The target is a DUF2384 domain-containing protein from Pseudomonadota.

Target sequence: MTNANAALNSAQSRKTMSGAGLRTFFNIADLWKLNGKECMTLLGVTNESTYYKWKKNPDCCTLARDTLERLSYILGIYKALQILLPREDAADDWIKKANNAPLFNGRSALDRMLSGNVVDLFIVRQYLDAQRGGI

Starting nanobody binder, numbered sequentially along its chain: EVQLQASGGGLVQPGGSLRLSCAASGITLSDFLSSWYRQAPGKQREVVATINLSGGTKYQDSVEGRFTISRDMAKNTVYLQMNSLKPEDTAVYFCNALSVDGDFFDYWGQGTQVTVSS

Predicted complex (target, then binder):
């Protein structure tokens, strides 16, 4: 995954990746039925005009490394759910369901992800990756 | 080499139906998020319908109940069945396959024109 794109880390390659990443994110957000504030929190963006610019024209901009890192974790969470829960409604519904695993303590994974901290995205992804290895 | 080949557009009267097809080669569509986008003159490209890796679907509000996205895994093809077409559905329609592998990569088909007009 990571080593195949060393030559593609130029500013032009990041712009292309940014467009694809944002398109993928907004598709996932629709599938997860997220509102705009939730999306802004997950992306780590506080400026509404910046957020709507990205939504209307995903090819507009080269995203910062922090934003791309957040996207990588979100996409990884999405992929892991599709593998673990192959029923069409189960995987997309999981993110909002109350979860009694100690990591979530009766709250949803989405609640954890909405902390605004990139580390919580990584933690949720790591939890799901561990479930794939155990399953 | 990866190719997405979109077809099935045309001129249709209001209330009519069309079925768009997007045949993929070089990738297996079940590994991707597949979407139909459309772009009307003077407007930004917008997502119309999405089918995820396990078959879950989502639609833009303006087309829900009228459009159906589906796929045929044996033919590696994604479809958009468009019923009860309205003049506001007039646009160039594009299929897209989005990677979820964290490499931030997607593929686009060529546009196919849909015109809804008397």
């Amino acid at each position: 995954m990571t080593n195949a794109n060393a030559a593609l880390n130029s500013a032009q390659s990041r712009k292309t990746m940014s467009g694809a990443g944002l398109r993928t994110f907004f598709n996932i957000a629709d599938l997860w039925k997220l509102n705009g504030k939730e999306c802004m929190t997950l992306l780590g963006v506080t400026n509404e005009s910046t957020y709507y610019k990205w939504k209307k024209n995903p090819d507009c901009c080269t995203l910062a490394r922090d934003t791309l890192e957040r996207l990588s974790y979100i996409l990884g969470i999405y992929k892991a759910l599709q593998i673990l829960l192959p029923r069409e409604d189960a995987a997309d519904d999981w993110i909002k369901k109350a979860n009694n695993a100690p990591l979530f303590n009766g709250r949803s994974a989405l609640d954890r992800m909405l902390s605004g901290n990139v580390v919580d995205l990584f933690i949720v992804r790591q939890y799901l990756d561990a479930q794939r290895g155990g399953i | 080499e990866v190719q997405l080949q979109a077809s099935g557009g045309g001129l249709v009267q209001p209330g009519g139906s069309l079925r768009l097809s997007c045949a993929a080669s070089g990738i297996t569509l079940s590994d991707f998020l597949s979407s139909w986008y459309r772009q009307a003159p003077g407007k930004q490209r917008e997502v119309v319908a999405t089918i995820n890796l396990s078959g879950g679907t989502k639609y833009q509000d303006s087309v829900e109940g009228r459009f159906t996205i589906s796929r045929d895994m044996a033919k590696n093809t994604v479809y958009l069945q468009m019923n009860s077409l309205k003049p506001e559905d007039t646009a160039v329609y594009f299929c897209n396959a989005l990677s979820v592998d964290g490499d931030f990569f997607d593929y686009w088909g060529q546009g196919t024109q849909v015109t809804v007009s008397s």

Every structure and every effect on binding described here is computed rather than measured.

## Round 1: Gly56Arg

Gly56, in the binder's CDR2, grazes the target's Leu31 and Glu88. Imagine a version differing only by Gly56Arg: how would its affinity compare?

It is predicted to be lower, so the starting sequence remains the working design. Arginine forms a salt bridge with target Asp92 and a backbone hydrogen bond to Glu88, but sits near the like-charged Lys33. Binder Ser35 and Tyr37 also lose their hydrogen bonds to target Asn27, which may outweigh the gains.

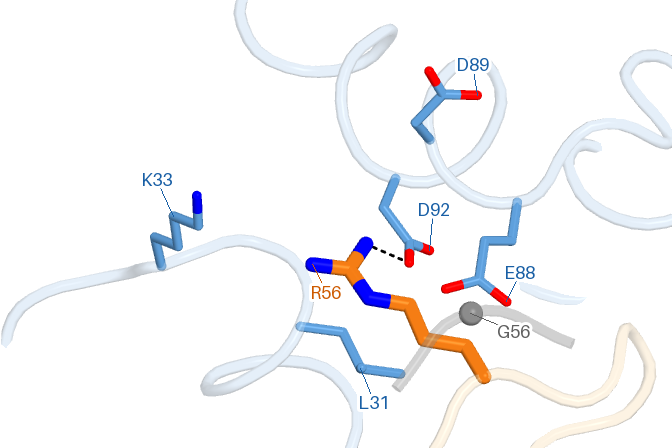
Gly56Arg near target Leu31, Lys33, Glu88 and Asp92, with the old side chain gray, the new one orange and target residues blue. Each close-up shows one of several predicted models, with close polar atoms joined by dashes; the discussion ignores those that don't recur across predictions.

## Round 2: Asn52Arg

Asn52, also in CDR2, hydrogen-bonds to target Asp92. Does Asn52Arg reduce the binder's predicted hold?

Yes, greatly, and we discard it. No reliable bound arrangement emerges. Arginine could in principle pair with aspartate, but it is probably too long for this space.

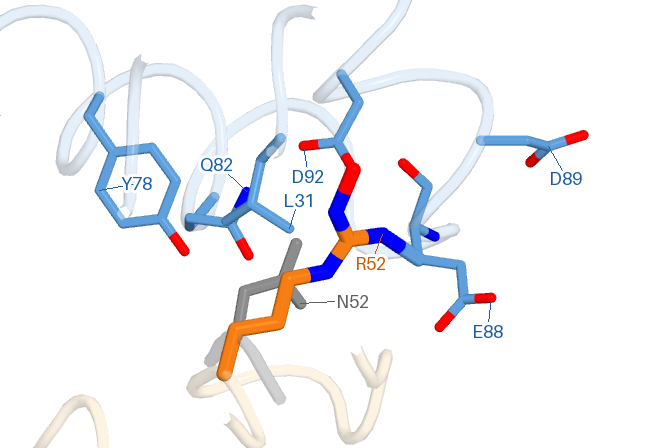
Asn52Arg near target Leu31, Tyr78, Gln82 and Asp92.

## Round 3: Asp106Glu

Asp106, in CDR3, rests against target Ala20 and forms a salt bridge with Arg23. Is Asp106Glu worth pursuing?

Yes, it is predicted to bind better and becomes the working design. Glutamate keeps both interactions and also packs against Arg23, although binder Leu98 leaves target Asn27. The extra methylene probably lets the acid lie more comfortably along the arginine.

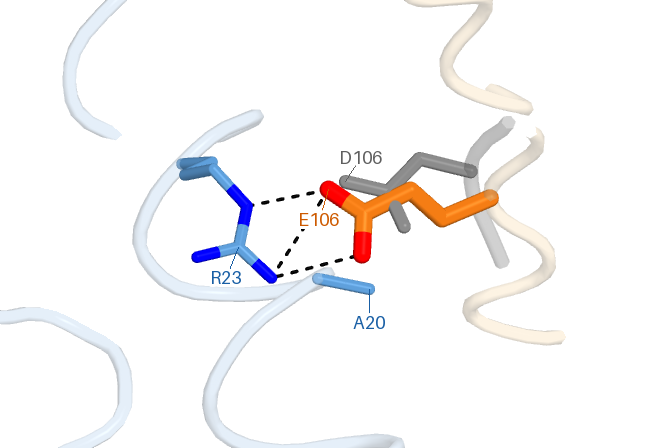
Asp106Glu beside target Ala20 and Arg23.

## Round 4: Leu33Val

Leu33, in CDR1, leans on target Tyr78. What would Leu33Val do to affinity?

Predicted affinity falls sharply, so leucine stays. The complex can no longer be modelled with confidence. Valine is also hydrophobic, but being shorter and branched nearer the backbone, it may fill the space beside the ring poorly.

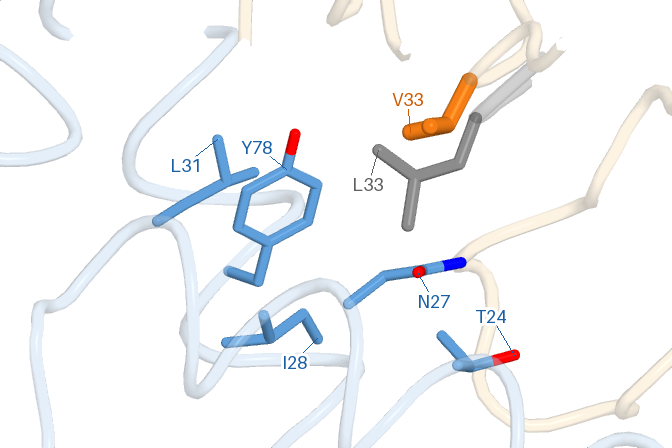
Leu33Val near target Asn27, Ile28, Leu31 and Tyr78.

## Round 5: Gly102Leu

Gly102, in CDR3, only brushes target Ser72 and Leu75. Does Gly102Leu loosen the modelled grip?

Yes, severely, and we keep glycine. The binder finds no convincing placement. Perhaps there is no room for a side chain, or the loop needs a backbone shape that glycine adopts most easily.

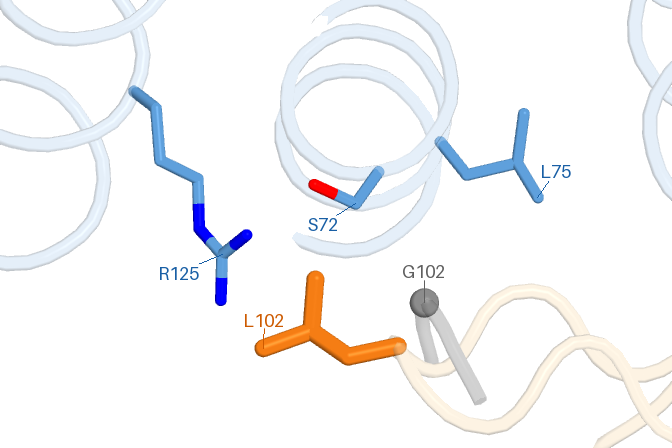
Gly102Leu near target Ser72, Leu75 and Arg125.

## Round 6: Leu53Ile

Leu53, in CDR2, lies against target Gln82. Is Leu53Ile a replacement to pursue?

No, it is predicted to bind worse and is set aside. Isoleucine touches the same Gln82, so the contacts do not explain the loss.

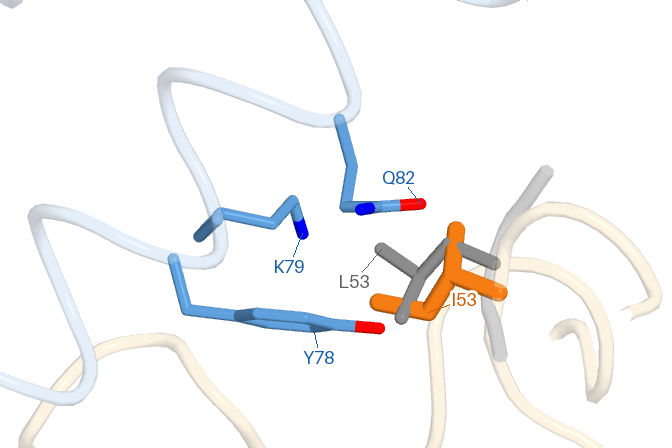
Leu53Ile near target Tyr78, Lys79 and Gln82.

## Round 7: Gly102Arg

We return to binder Gly102, at the edge of target Ser72 and Leu75. How would a Gly102Arg version compare?

Its predicted affinity is far lower, and glycine stays again. Arginine merely skims target Met17 and Ser72. Binder Ser54 gains a hydrogen bond to the target's Gln82 backbone, but binder Phe104 loses target Leu68. With both a greasy and a charged replacement faring badly, size or loop shape seems the likelier problem.

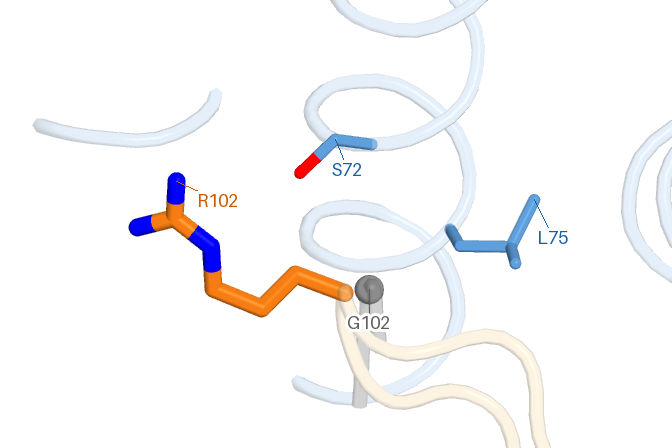
Gly102Arg near target Ser72 and Leu75.

## Round 8: Lys58Ala

Lys58, in CDR2, packs against target Asp30. Does Lys58Ala weaken the hold?

No, the predicted hold becomes firmer, and this is the new working design. Alanine touches target Asp30 and Leu31. Binder Leu98 regains target Asn27, while binder Val100 loses Tyr78. The lysine made no salt bridge with Asp30, so a small side chain may fit more snugly at little cost.

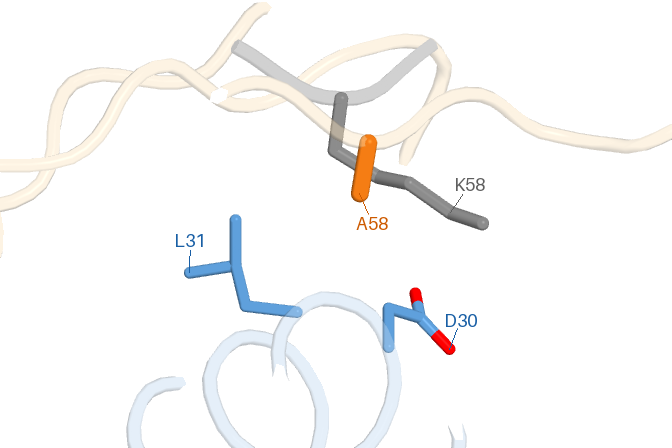
Lys58Ala beside target Asp30 and Leu31.

## Round 9: Gly56Arg, Val100Leu and Phe104Leu

Binder Gly56 grazes target Leu31 and Glu88, and Val100 touches Lys79. Binder Phe104 sits among target Met17, Gly21, Leu68, Leu71, Ser72 and Leu75. Are Gly56Arg, Val100Leu and Phe104Leu worth pursuing together?

No, predicted binding is worse, and none is kept. Arg56 forms salt bridges with target Asp89 and Asp92, and Leu100 adds Tyr78, but Leu104 loses Ser72 and Leu75. Binder Leu33 leaves target Tyr78, and binder Ser54 loses its backbone hydrogen bond to Gln82 and its contact with Pro86. This round alone cannot assign the blame.

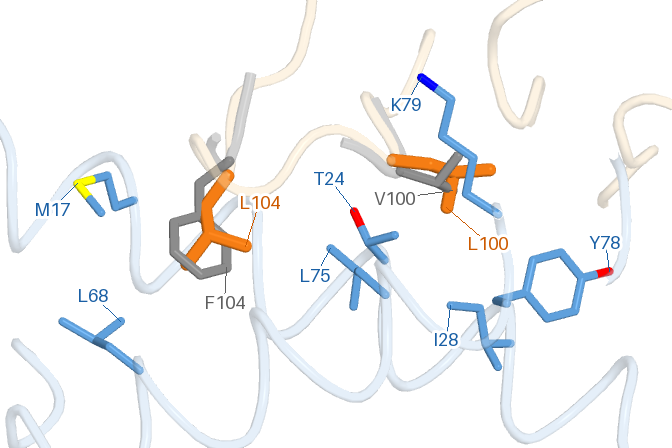
Phe104Leu and Val100Leu near target Met17, Leu68, Leu75, Tyr78 and Lys79.

## Round 10: Val100Leu

Val100, in CDR3, contacts target Lys79. Suppose Val100Leu is the only change: where does affinity land?

It is predicted to be roughly unchanged, so the working design stands. Leucine reaches target Tyr78 as well as Lys79, and CDR2 gains contacts with target Leu31 and Gln82. However, binder Leu33 loses Tyr78, so the gains and the loss may cancel.

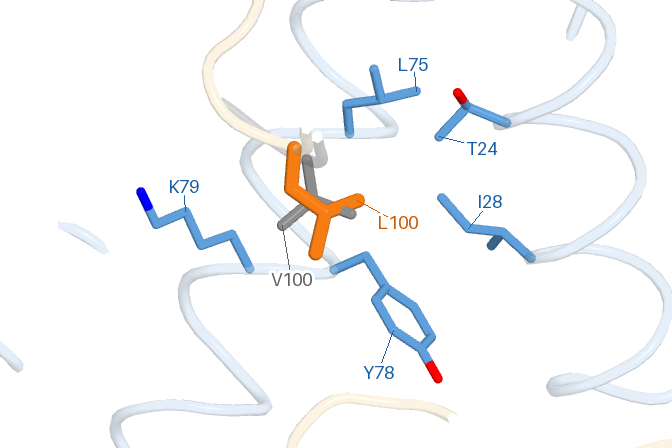
Val100Leu near target Leu75, Tyr78 and Lys79.

## Round 11: Phe104Leu

Phe104, in CDR3, fills the largely hydrophobic target patch running from Met17 and Gly21 to Leu68, Leu71, Ser72 and Leu75. Does Phe104Leu alone reduce the hold?

Yes, the predicted hold is weaker, and phenylalanine stays. Leucine picks up target Ala20 but loses Leu68, Leu71 and Ser72, and neighboring contacts shift. The broad ring probably spans the two helices better. This replacement may therefore have contributed to the loss in round 9.

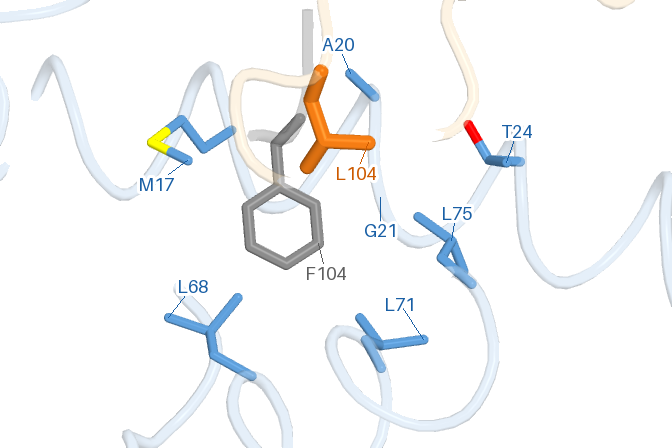
Phe104Leu among target Met17, Ala20, Gly21, Leu68, Leu71 and Leu75.

## Round 12: Asn52Ser, Leu53Pro and Val100Leu

Binder Asn52 now packs against target Leu31 and Tyr78 and hydrogen-bonds to Tyr78 and Asp92. Binder Leu53 touches target Gln82, and Val100 touches Lys79. Should we pursue Asn52Ser, Leu53Pro and Val100Leu as a set?

Yes, predicted binding improves, and all three enter the working design. Ser52 stays against target Tyr78 and hydrogen-bonds to Gln82, Pro53 keeps the Gln82 contact, and Leu100 spans Tyr78 and Lys79. Val100Leu was neutral alone, which points toward the CDR2 pair. Serine may fit better and proline may stiffen the loop, but neither is isolated.

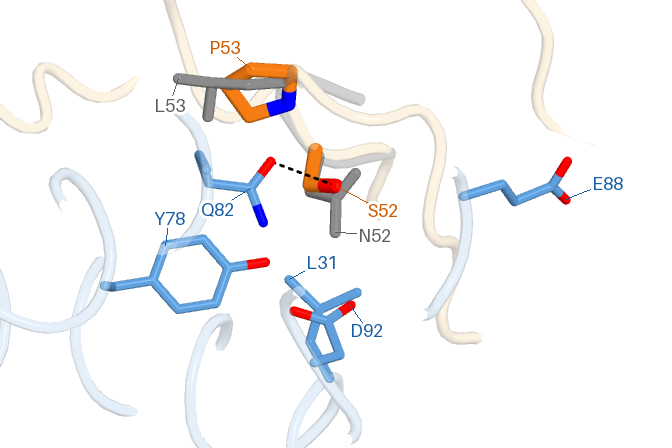
Asn52Ser and Leu53Pro near target Leu31, Tyr78, Gln82 and Asp92.

## Round 13: Asp103Glu

Asp103, in CDR3, makes only glancing contact with target Ala4 and Met17. Picture the working design with Asp103Glu: how does it compare?

Predicted affinity is comparable, and aspartate stays. Glutamate just brushes Met17, while binder Leu100 adds target Leu75 and binder Phe104 adds Ala20. Unlike position 106, this acid has no salt-bridge partner, which may be why its length matters little.

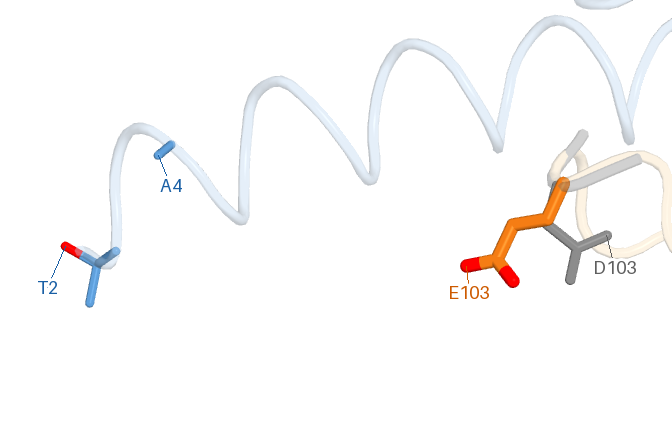
Asp103Glu near target Thr2 and Ala4.

## Round 14: Ser35Thr, Pro53Asp and Leu100Glu

Ser35, in CDR1, hydrogen-bonds to target Asn27. Binder Pro53 rests on target Gln82, and Leu100 on Tyr78 and Lys79. Do Ser35Thr, Pro53Asp and Leu100Glu together weaken the grip?

Yes, the predicted loss is large, and all are dropped. Thr35 keeps its hydrogen bond, and both new acids form salt bridges with target Lys79. Yet binder Leu33 leaves target Tyr78, binder Thr50 loses its bond to Asn27, and Ser52 trades its bond to Gln82 for one to Asp92. Crowding acids around one lysine may be costly, though no single replacement can be blamed.

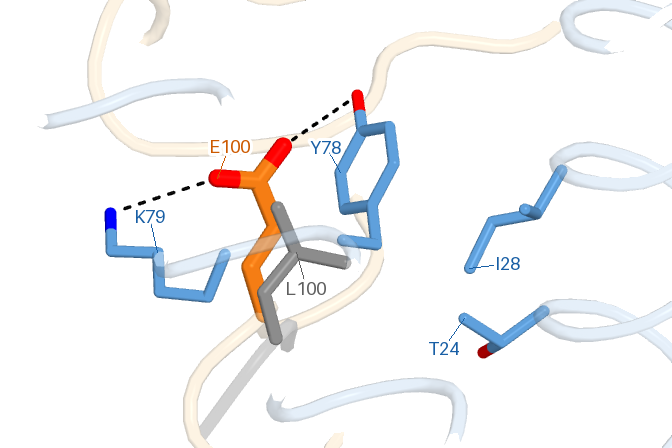
Leu100Glu near target Thr24, Ile28, Tyr78 and Lys79.

## Round 15: Ser52Phe

Binder Ser52 touches target Tyr78 and hydrogen-bonds to Gln82. Is Ser52Phe worth taking forward?

No, it is predicted to bind far worse, so serine stays. No dependable complex is found. Phenylalanine cannot make serine's hydrogen bond and, like arginine earlier, is probably too bulky here.

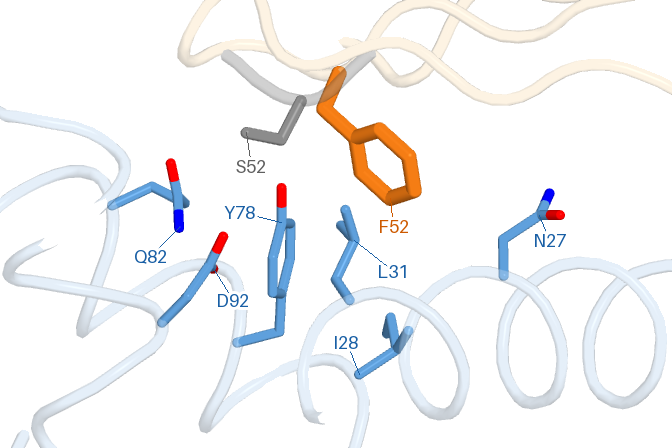
Ser52Phe near target Leu31, Tyr78, Gln82 and Asp92.

## What the target wants

The best design comes from round 12 and carries Asn52Ser, Leu53Pro, Lys58Ala, Val100Leu and Asp106Glu. It is predicted to bind far better than the start, with a confidently modelled interface.

Final sequence: EVQLQASGGGLVQPGGSLRLSCAASGITLSDFLSSWYRQAPGKQREVVATISPSGGTAYQDSVEGRFTISRDMAKNTVYLQMNSLKPEDTAVYFCNALSLDGDFFEYWGQGTQVTVSS

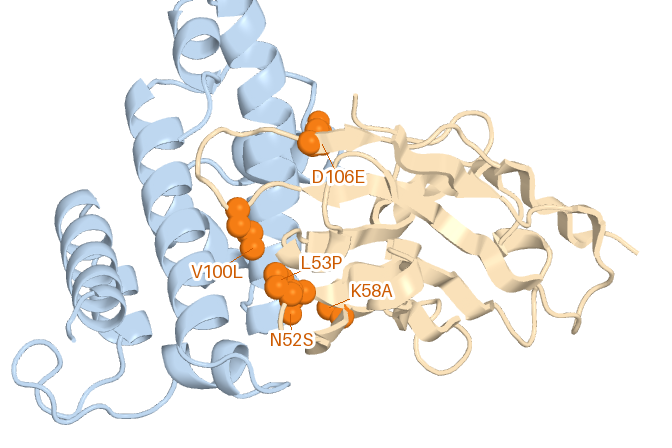
The final complex, with the target pale blue, the binder pale orange and side chains that differ from the start as orange spheres.

The predictions favor a broad aromatic ring at binder position 104, covering the target's patch around Met17, Leu68, Leu71 and Leu75. They also favor Leu33 against target Tyr78, and Glu106 paired with target Arg23, where binder Tyr37, Leu98 and Trp108 also pack. Valine and leucine serve about equally at position 100.

In CDR2, they favor small residues at 52 and 58, with Ser52 and Pro53 supported only as part of a set. The modelled interface also retains hydrogen bonds from binder Ser35, Tyr37 and Thr50 to target Asn27 and from Ser54 to Gln82, plus a salt bridge from binder Asp101 to target Lys79.

The predictions argue against bulk at binder positions 52 and 102, smaller side chains at 33 and 104, isoleucine at 53 and arginine at 56. Be wary, too, of new salt bridges that come at the expense of existing packing and hydrogen bonds.